Editing a nanobody against a Halomonas thioesterase domain-containing protein

The target was a thioesterase domain-containing protein from Halomonas: MSNPFIELVGAELVEQLPGQCLWRLDRRECHGNPHGSLHGGVISTLLDVACAYSGAIPLVPLKAVEANQRPATLSLTLQFLAKAKGNSFVAKGRRTGGGKRIFFAEAQLFSDDGTLVAMAMGSFCMQQADGLHATGEPANFDSI

The starting nanobody, numbered sequentially along its chain, was: EVQLVESGGGLVQAGGSLRLSCVASGIIVELNPMAWYRQPPGNERDWVATIIFGVTNYADSVKGRFTVSRDNAKNTLYLQMNSLEPEDTATYYCWDPQNKIWGQGTLVTVSS

This is the structural model for those sequences.
């Protein structure tokens, strides 16, 4: 919801639970590289947000002031495993460790035929939401 | 070792329904992408549907008529086929994209 770059890319959050999330991208022409697969930057964006959103819902309840924090990427390491061909893609993120302020996560990106096309691991820092309009924070994704 | 065993194929009249099963071993269906393909007589295998952590995708020719689902307790993938047409006649295969393993296939014949 309130991330202009993610909206520009067109990625949609499908599910977000404590410690995991799913993202979907329906391919657009602007996402392609000269060889007909997703640009590495698009792949990187999907894996980054999948990692970050997998840890954004805390594993334990937070006080209200802590709930206004947002993850920032400290590190992200990617492996490009296969050509990202297809009409849609799914990124799965999973928190792998950490605490309240710093967490670690990994993510996998699959094409619509199920091929694993890329993966990432990274570290993230929960920070106080910047800006005066943090009250319009990203939709709280109620866990089910 | 990954093994995929399909079942549930058979003869059905046009407009009918059939549910295929794919029982997996050596792989956890809940944690891996899984797919259905079909091979019409004398033709190449065509993609039918994929499920990736609950996110499903379908070929245009089956969208709205076929539904992929799974039973994680039984480690089983399903393909519910409704409103069957003679052109759906094929051998249906379960596919593990990561390990590149096919099942043995189950034949579906749709009579007019």

All structures and outcomes here were computed, and none was confirmed by experiment.

The first variant carried N57M in CDR2, where the asparagine had hydrogen-bonded to target R24 and S88 and touched D112. Versus the starting design, it was predicted to bind better. The methionine lay against target S88, V90 and D112, while binder W47 gained contacts with target D112 and D113. Covering the nonpolar V90 may have outweighed the lost hydrogen bonds. This became the working design.

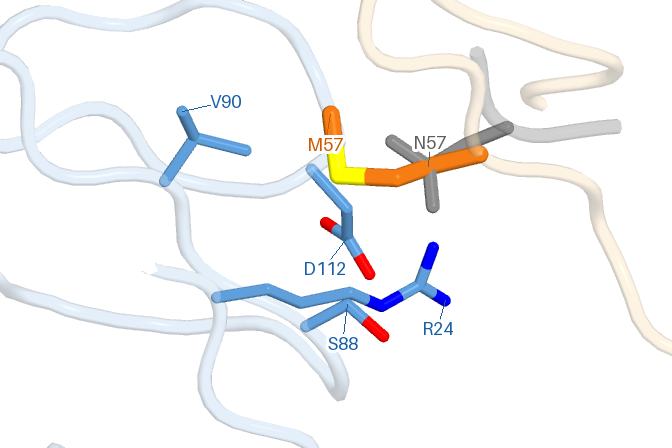
N57M, with the old side chain in gray, the new one in orange, and target R24, S88, V90 and D112 in blue. The close-ups each come from a single predicted structure, whose polar contacts are dashed; some don't hold up in repeat predictions, and the text doesn't count them.

The next variant combined V29I, N32H, M57N and Q98E. Binder V29 and N32 had no steady contacts, M57 covered target S88, V90 and D112, and Q98 grazed target F110 and G114 to L116. Grafting these edits onto the working design greatly loosened its predicted grip. E98 formed a salt bridge with target K92, but position 57 lost target V90 and binder P33 lost target G114. Restoring the asparagine probably contributed to the drop.

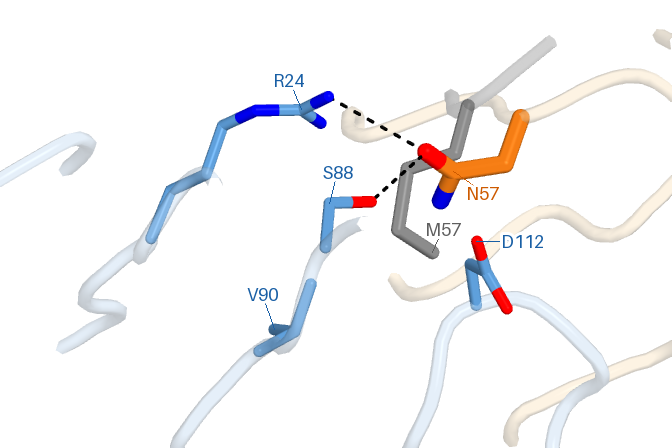
M57N beside target R24, S88, V90 and D112.

F53Y and M57F came together. F53 had rested on target L22, K92 and F110, and M57 on target S88, V90 and D112. Their effect on modelled binding was to improve it. Y53 kept the same partners, and F57 added target R24, although binder W47 and T56 each lost a hydrogen bond. The broad ring at 57 plausibly covered the strands more fully, but neither edit was tested alone. Both were carried forward.

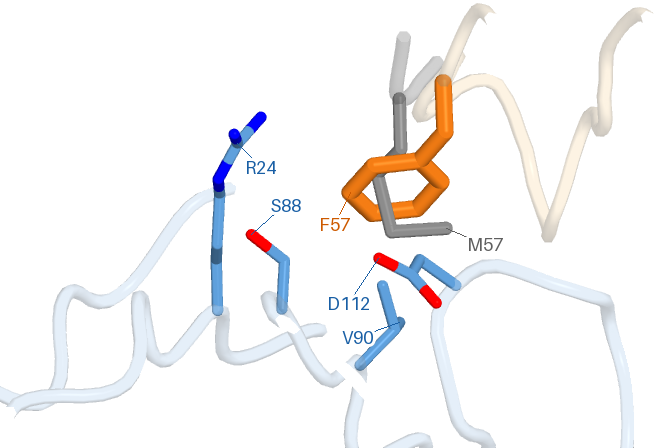
M57F beside target R24, S88, V90 and D112.

A35Y replaced a CDR1 alanine that only brushed target D113. The change sharply decreased predicted affinity, and the binder could no longer be placed reliably. There may have been no room for a tyrosine so near the target's loop.

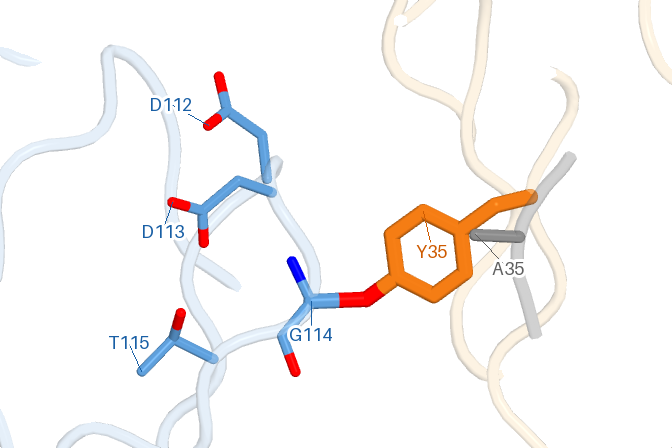
A35Y near target D112, D113, G114 and T115.

T50R altered a CDR2 threonine that hydrogen-bonded to the backbone of target D112 and touched D112 and D113. Modelling suggested that it severely hindered recognition. The arginine kept those same contacts, so they did not explain the result. Its bulk may have been costly despite the attraction expected from two aspartates.

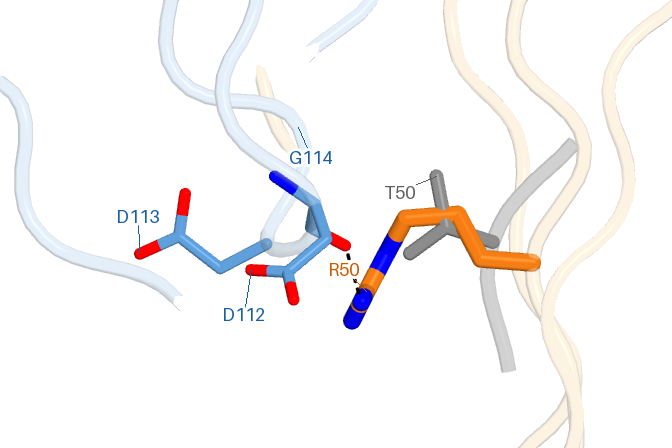
T50R beside target D112, D113 and G114.

P33Y was paired with T50E. P33, in CDR1, had touched target F110 and G114, while T50 held target D112 and D113. Versus the working design, the pair was predicted to bind worse. The binder sat differently, with Y33 against target V14, E15 and L22 and E50 in a salt bridge with target K92. Repulsion between the glutamate and the acidic loop may have encouraged the shift.

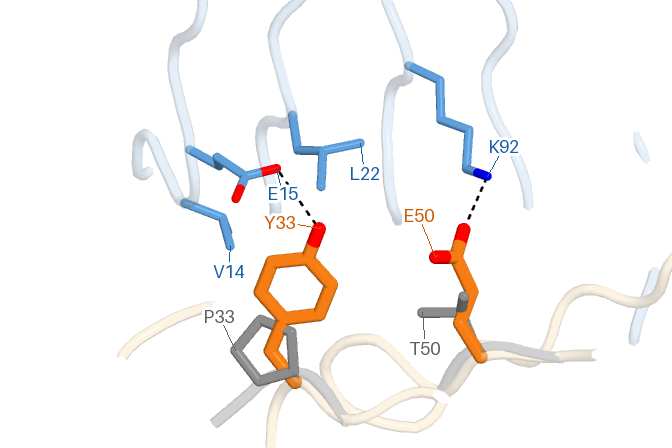
P33Y and T50E with target V14, E15, L22 and K92, the old binder laid onto the new pose.

Y53F and F57G edited the ring on target L22, K92 and F110 and the ring on target R24, S88, V90 and D112. Adding them to the working design greatly weakened its computed hold. F53 retained its neighbors, whereas G57 made no lasting contact. Losing the side chain at 57 was the likelier cause.

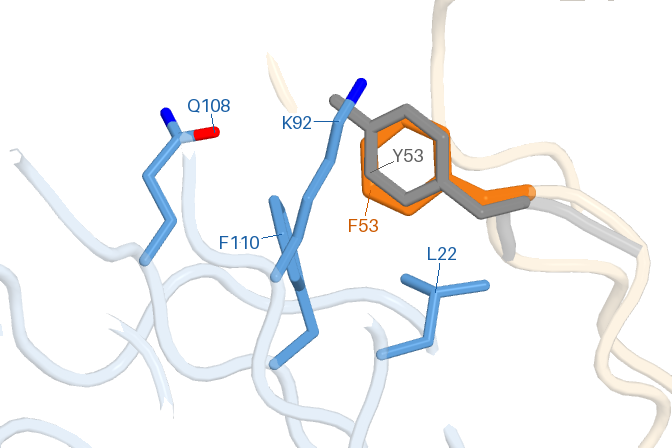
Y53F beside target L22, K92, Q108 and F110.

I52S and Y53T changed adjacent CDR2 residues. I52 had lain on target V90 and F110, and Y53 on target L22, K92 and F110. What this variant did to predicted binding was reduce it steeply, leaving no dependable pose. Two short polar side chains probably could not cover this largely hydrophobic patch.

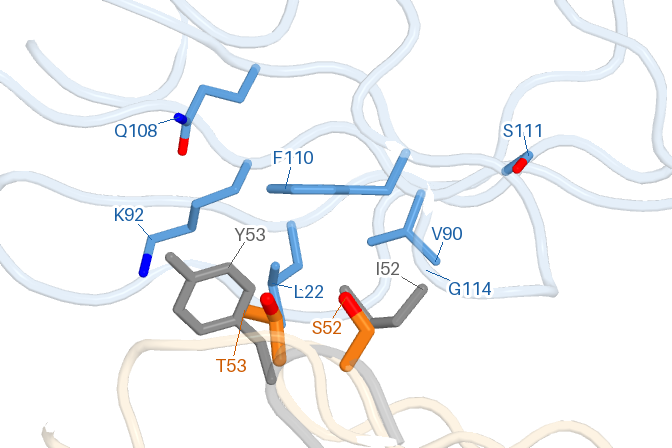
I52S and Y53T near target L22, V90, K92 and F110, the variant laid onto the earlier design's pose.

Another variant combined N32S, T50S, V55I and P97G. N32 had no steady partner, T50 held target D112 and D113, V55 touched target V90, and P97 in CDR3 rested on target G114. Together the changes increased predicted affinity, and all four entered the working design.

I55 reached target V14 and L22 as well as V90. S50 kept the hydrogen bond to the target D112 backbone, S32 still had no steady contact, and G97 skimmed target G114 and L116. Binder Y37 gained a hydrogen bond to the target D113 backbone and binder I52 reached target D112, while binder Q98 lost its bond to target G114. Wider hydrophobic coverage and a better seat for the loop were both plausible reasons, though no single edit could be credited.

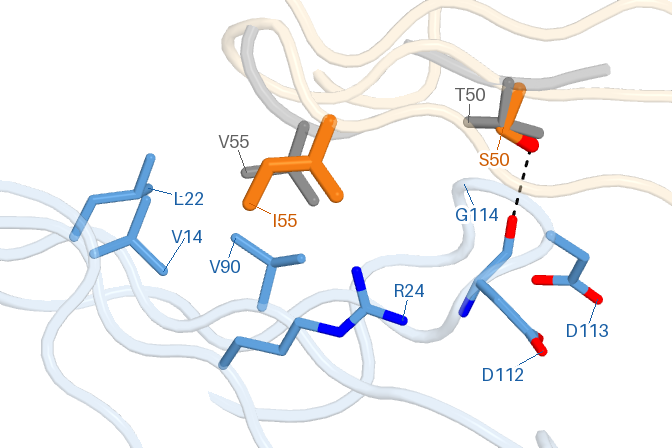
V55I and T50S with target V14, L22, V90, D112 and D113.

P33G, I55A, F57S and W95T each shortened a side chain. On the target, P33 had touched F110, I55 the V14, L22 and V90 cluster, F57 the surface from R24 to D112 by way of S88 and V90, and W95 the loop residues G114 and T115. The prediction was that they badly hindered recognition, and no trustworthy pose emerged. Too much nonpolar surface had probably gone at once.

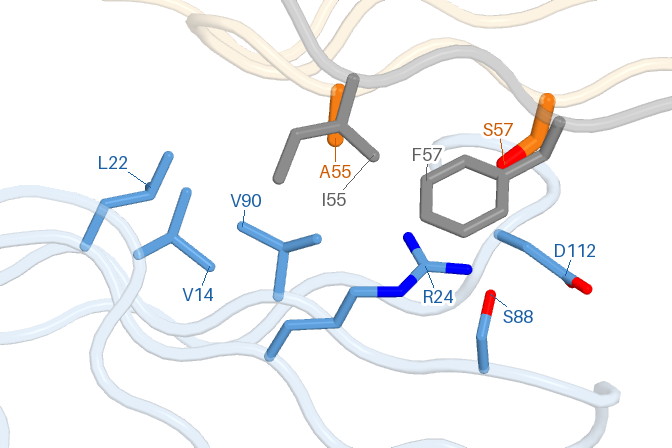
F57S and I55A with target V14, L22, R24, S88, V90 and D112.

S50T, Y53F, I55V and F57N restored the starting CDR2. S50 had bonded to the target D112 backbone, and the other three had covered the strands around target L22 and V90. Against the working design, this variant was predicted to bind far worse, and its placement was uncertain. Reduced hydrophobic coverage at 55 and 57 was a reasonable guess at the cause.

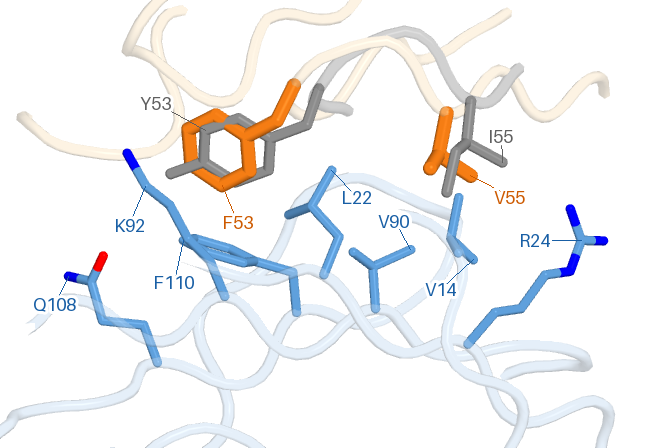
Y53F and I55V with target V14, L22, V90, K92 and F110.

P33D and Y53D put acids where both old residues had touched target F110, with Y53 also meeting target L22 and K92. Grafting them in greatly loosened the modelled grip. D33 stayed on F110 and formed a salt bridge with K92, while D53 kept L22 and K92 but lost F110. The salt bridge probably could not repay the loss of a ring and the cost of drawing charges out of water.

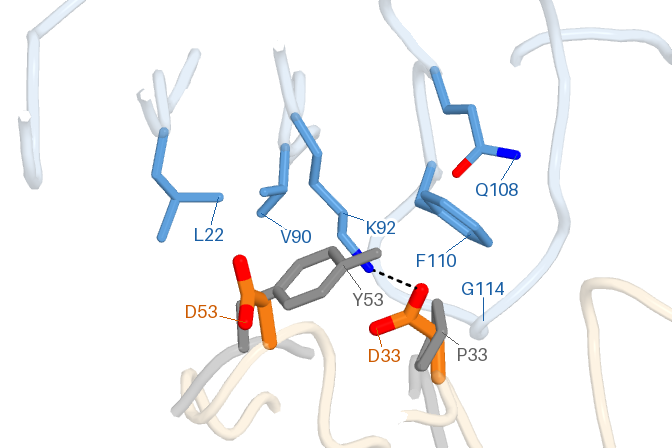
P33D and Y53D with target L22, K92, F110 and G114.

I55W enlarged the residue lying on target V14, L22 and V90. Its effect on predicted binding was to reduce it. The tryptophan kept all three partners and added target R24, and binder Y53 gained target V90, so lost contacts were not the explanation. The site may have suited a compact branched shape better than a large flat ring.

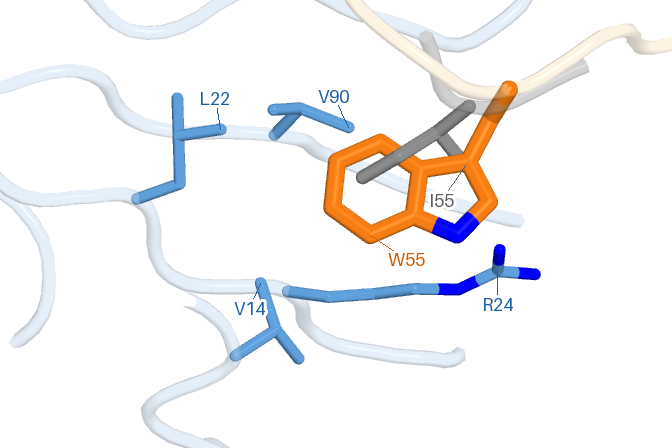
I55W beside target V14, L22, R24 and V90.

Y53R replaced the ring on target L22, K92 and F110. Within the binder, this change decreased expected affinity. The arginine formed a salt bridge with target E15, and the backbone of binder L31 bonded to target K92, but position 53 lost target F110 and binder I52 lost target D112. Aromatic contact with F110 seemed to be worth more than the new polar links.

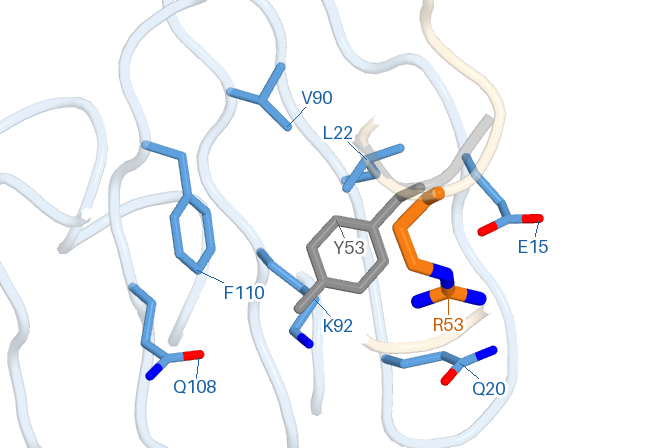
Y53R beside target E15, L22, K92 and F110.

S50T, Y53F, I55V and G97P returned four positions to their starting residues. On the target, S50 had bonded to D112, Y53 had met L22, K92 and F110, I55 had covered V14, L22 and V90, and G97 had grazed G114 and L116. Modelling suggested that the set hindered recognition. T50 and P97 regained contact with the loop, but V55 reached only target V90, binder Y37 lost its bond to target D113, and binder I52 left target D112. Those losses probably outweighed the gains.

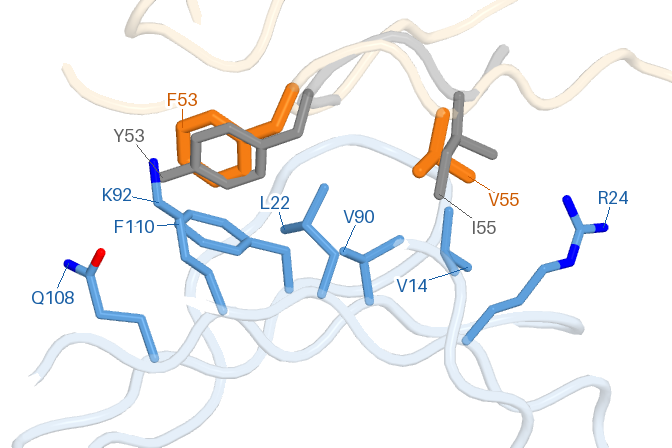
Y53F and I55V near target V14, L22, R24, V90, K92 and F110.

S50A, Y53L, W95Y and Q98K spanned CDR2 and CDR3. On the target, S50 had bonded to D112, Y53 had covered L22, K92 and F110, W95 had rested on G114 and T115, and Q98 had brushed Q108 and F110. Versus the working design, the variant was predicted to bind far worse, with no reliable pose to inspect. Removing the serine hydroxyl, reshaping two aromatic contacts or bringing a lysine near target K92 could each have contributed.

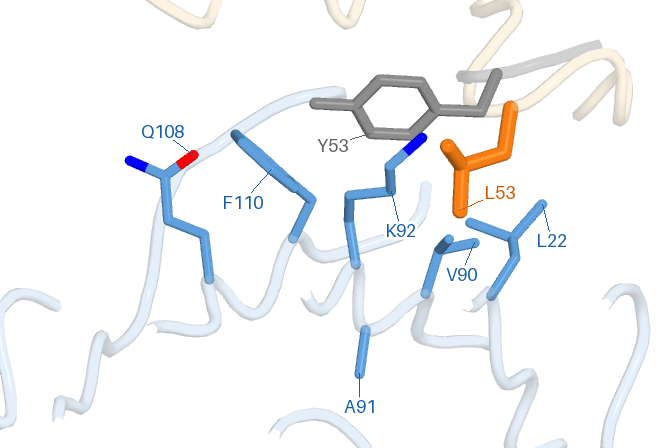
Y53L near target L22, V90, K92 and F110, the variant laid onto the earlier design's pose.

F57N alone replaced the ring on target R24, S88, V90 and D112. Introducing it into the working design loosened the predicted grip. The asparagine hydrogen-bonded to S88 and touched D112 but gave up R24 and V90. This isolated edit supported the inference that nonpolar coverage mattered more here than a hydrogen bond.

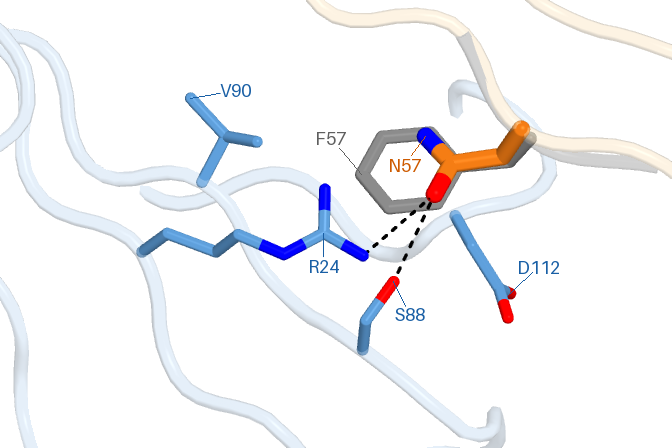
F57N beside target R24, S88, V90 and D112.

The best design overall carried N32S, T50S, F53Y, V55I, N57F and P97G. It had a confidently modelled interface and was predicted to bind far better than the start.

Its sequence was: EVQLVESGGGLVQAGGSLRLSCVASGIIVELSPMAWYRQPPGNERDWVASIIYGITFYADSVKGRFTVSRDNAKNTLYLQMNSLEPEDTATYYCWDGQNKIWGQGTLVTVSS

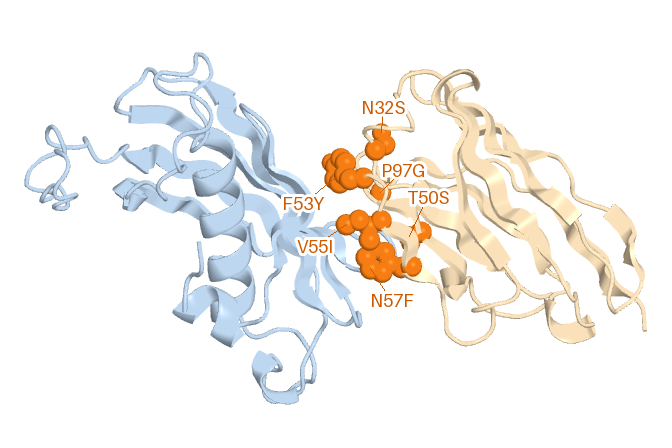
The final complex, with the target in pale blue, the binder in pale orange and side chains that differ from the start as orange spheres.

The predictions favored a binder whose CDR2 spread hydrophobic side chains across the target's strands. That meant isoleucine at 52 on target V90 and F110, an aromatic ring at 53 on target L22, K92 and F110, a medium branched side chain at 55 on target V14, L22 and V90, and a large nonpolar one at 57 reaching target V90 and R24. Binder P33 added to the cover over target F110. Tyrosine was never compared with phenylalanine at 53 in isolation.

At the target's acidic loop, the favored design used uncharged residues. Binder S50 and Y37 hydrogen-bonded to the backbone of target D112 and D113, binder W47 lay against those aspartates, and binder W95 covered target G114 and T115.

The predictions disfavored tyrosine at 35, tryptophan at 55, charged residues at 50 or 53, and variants that made the hydrophobic core of the interface small or polar. No variant that gained a salt bridge to target K92 or E15 came out ahead, so well-fitted nonpolar coverage appeared to be the better guide.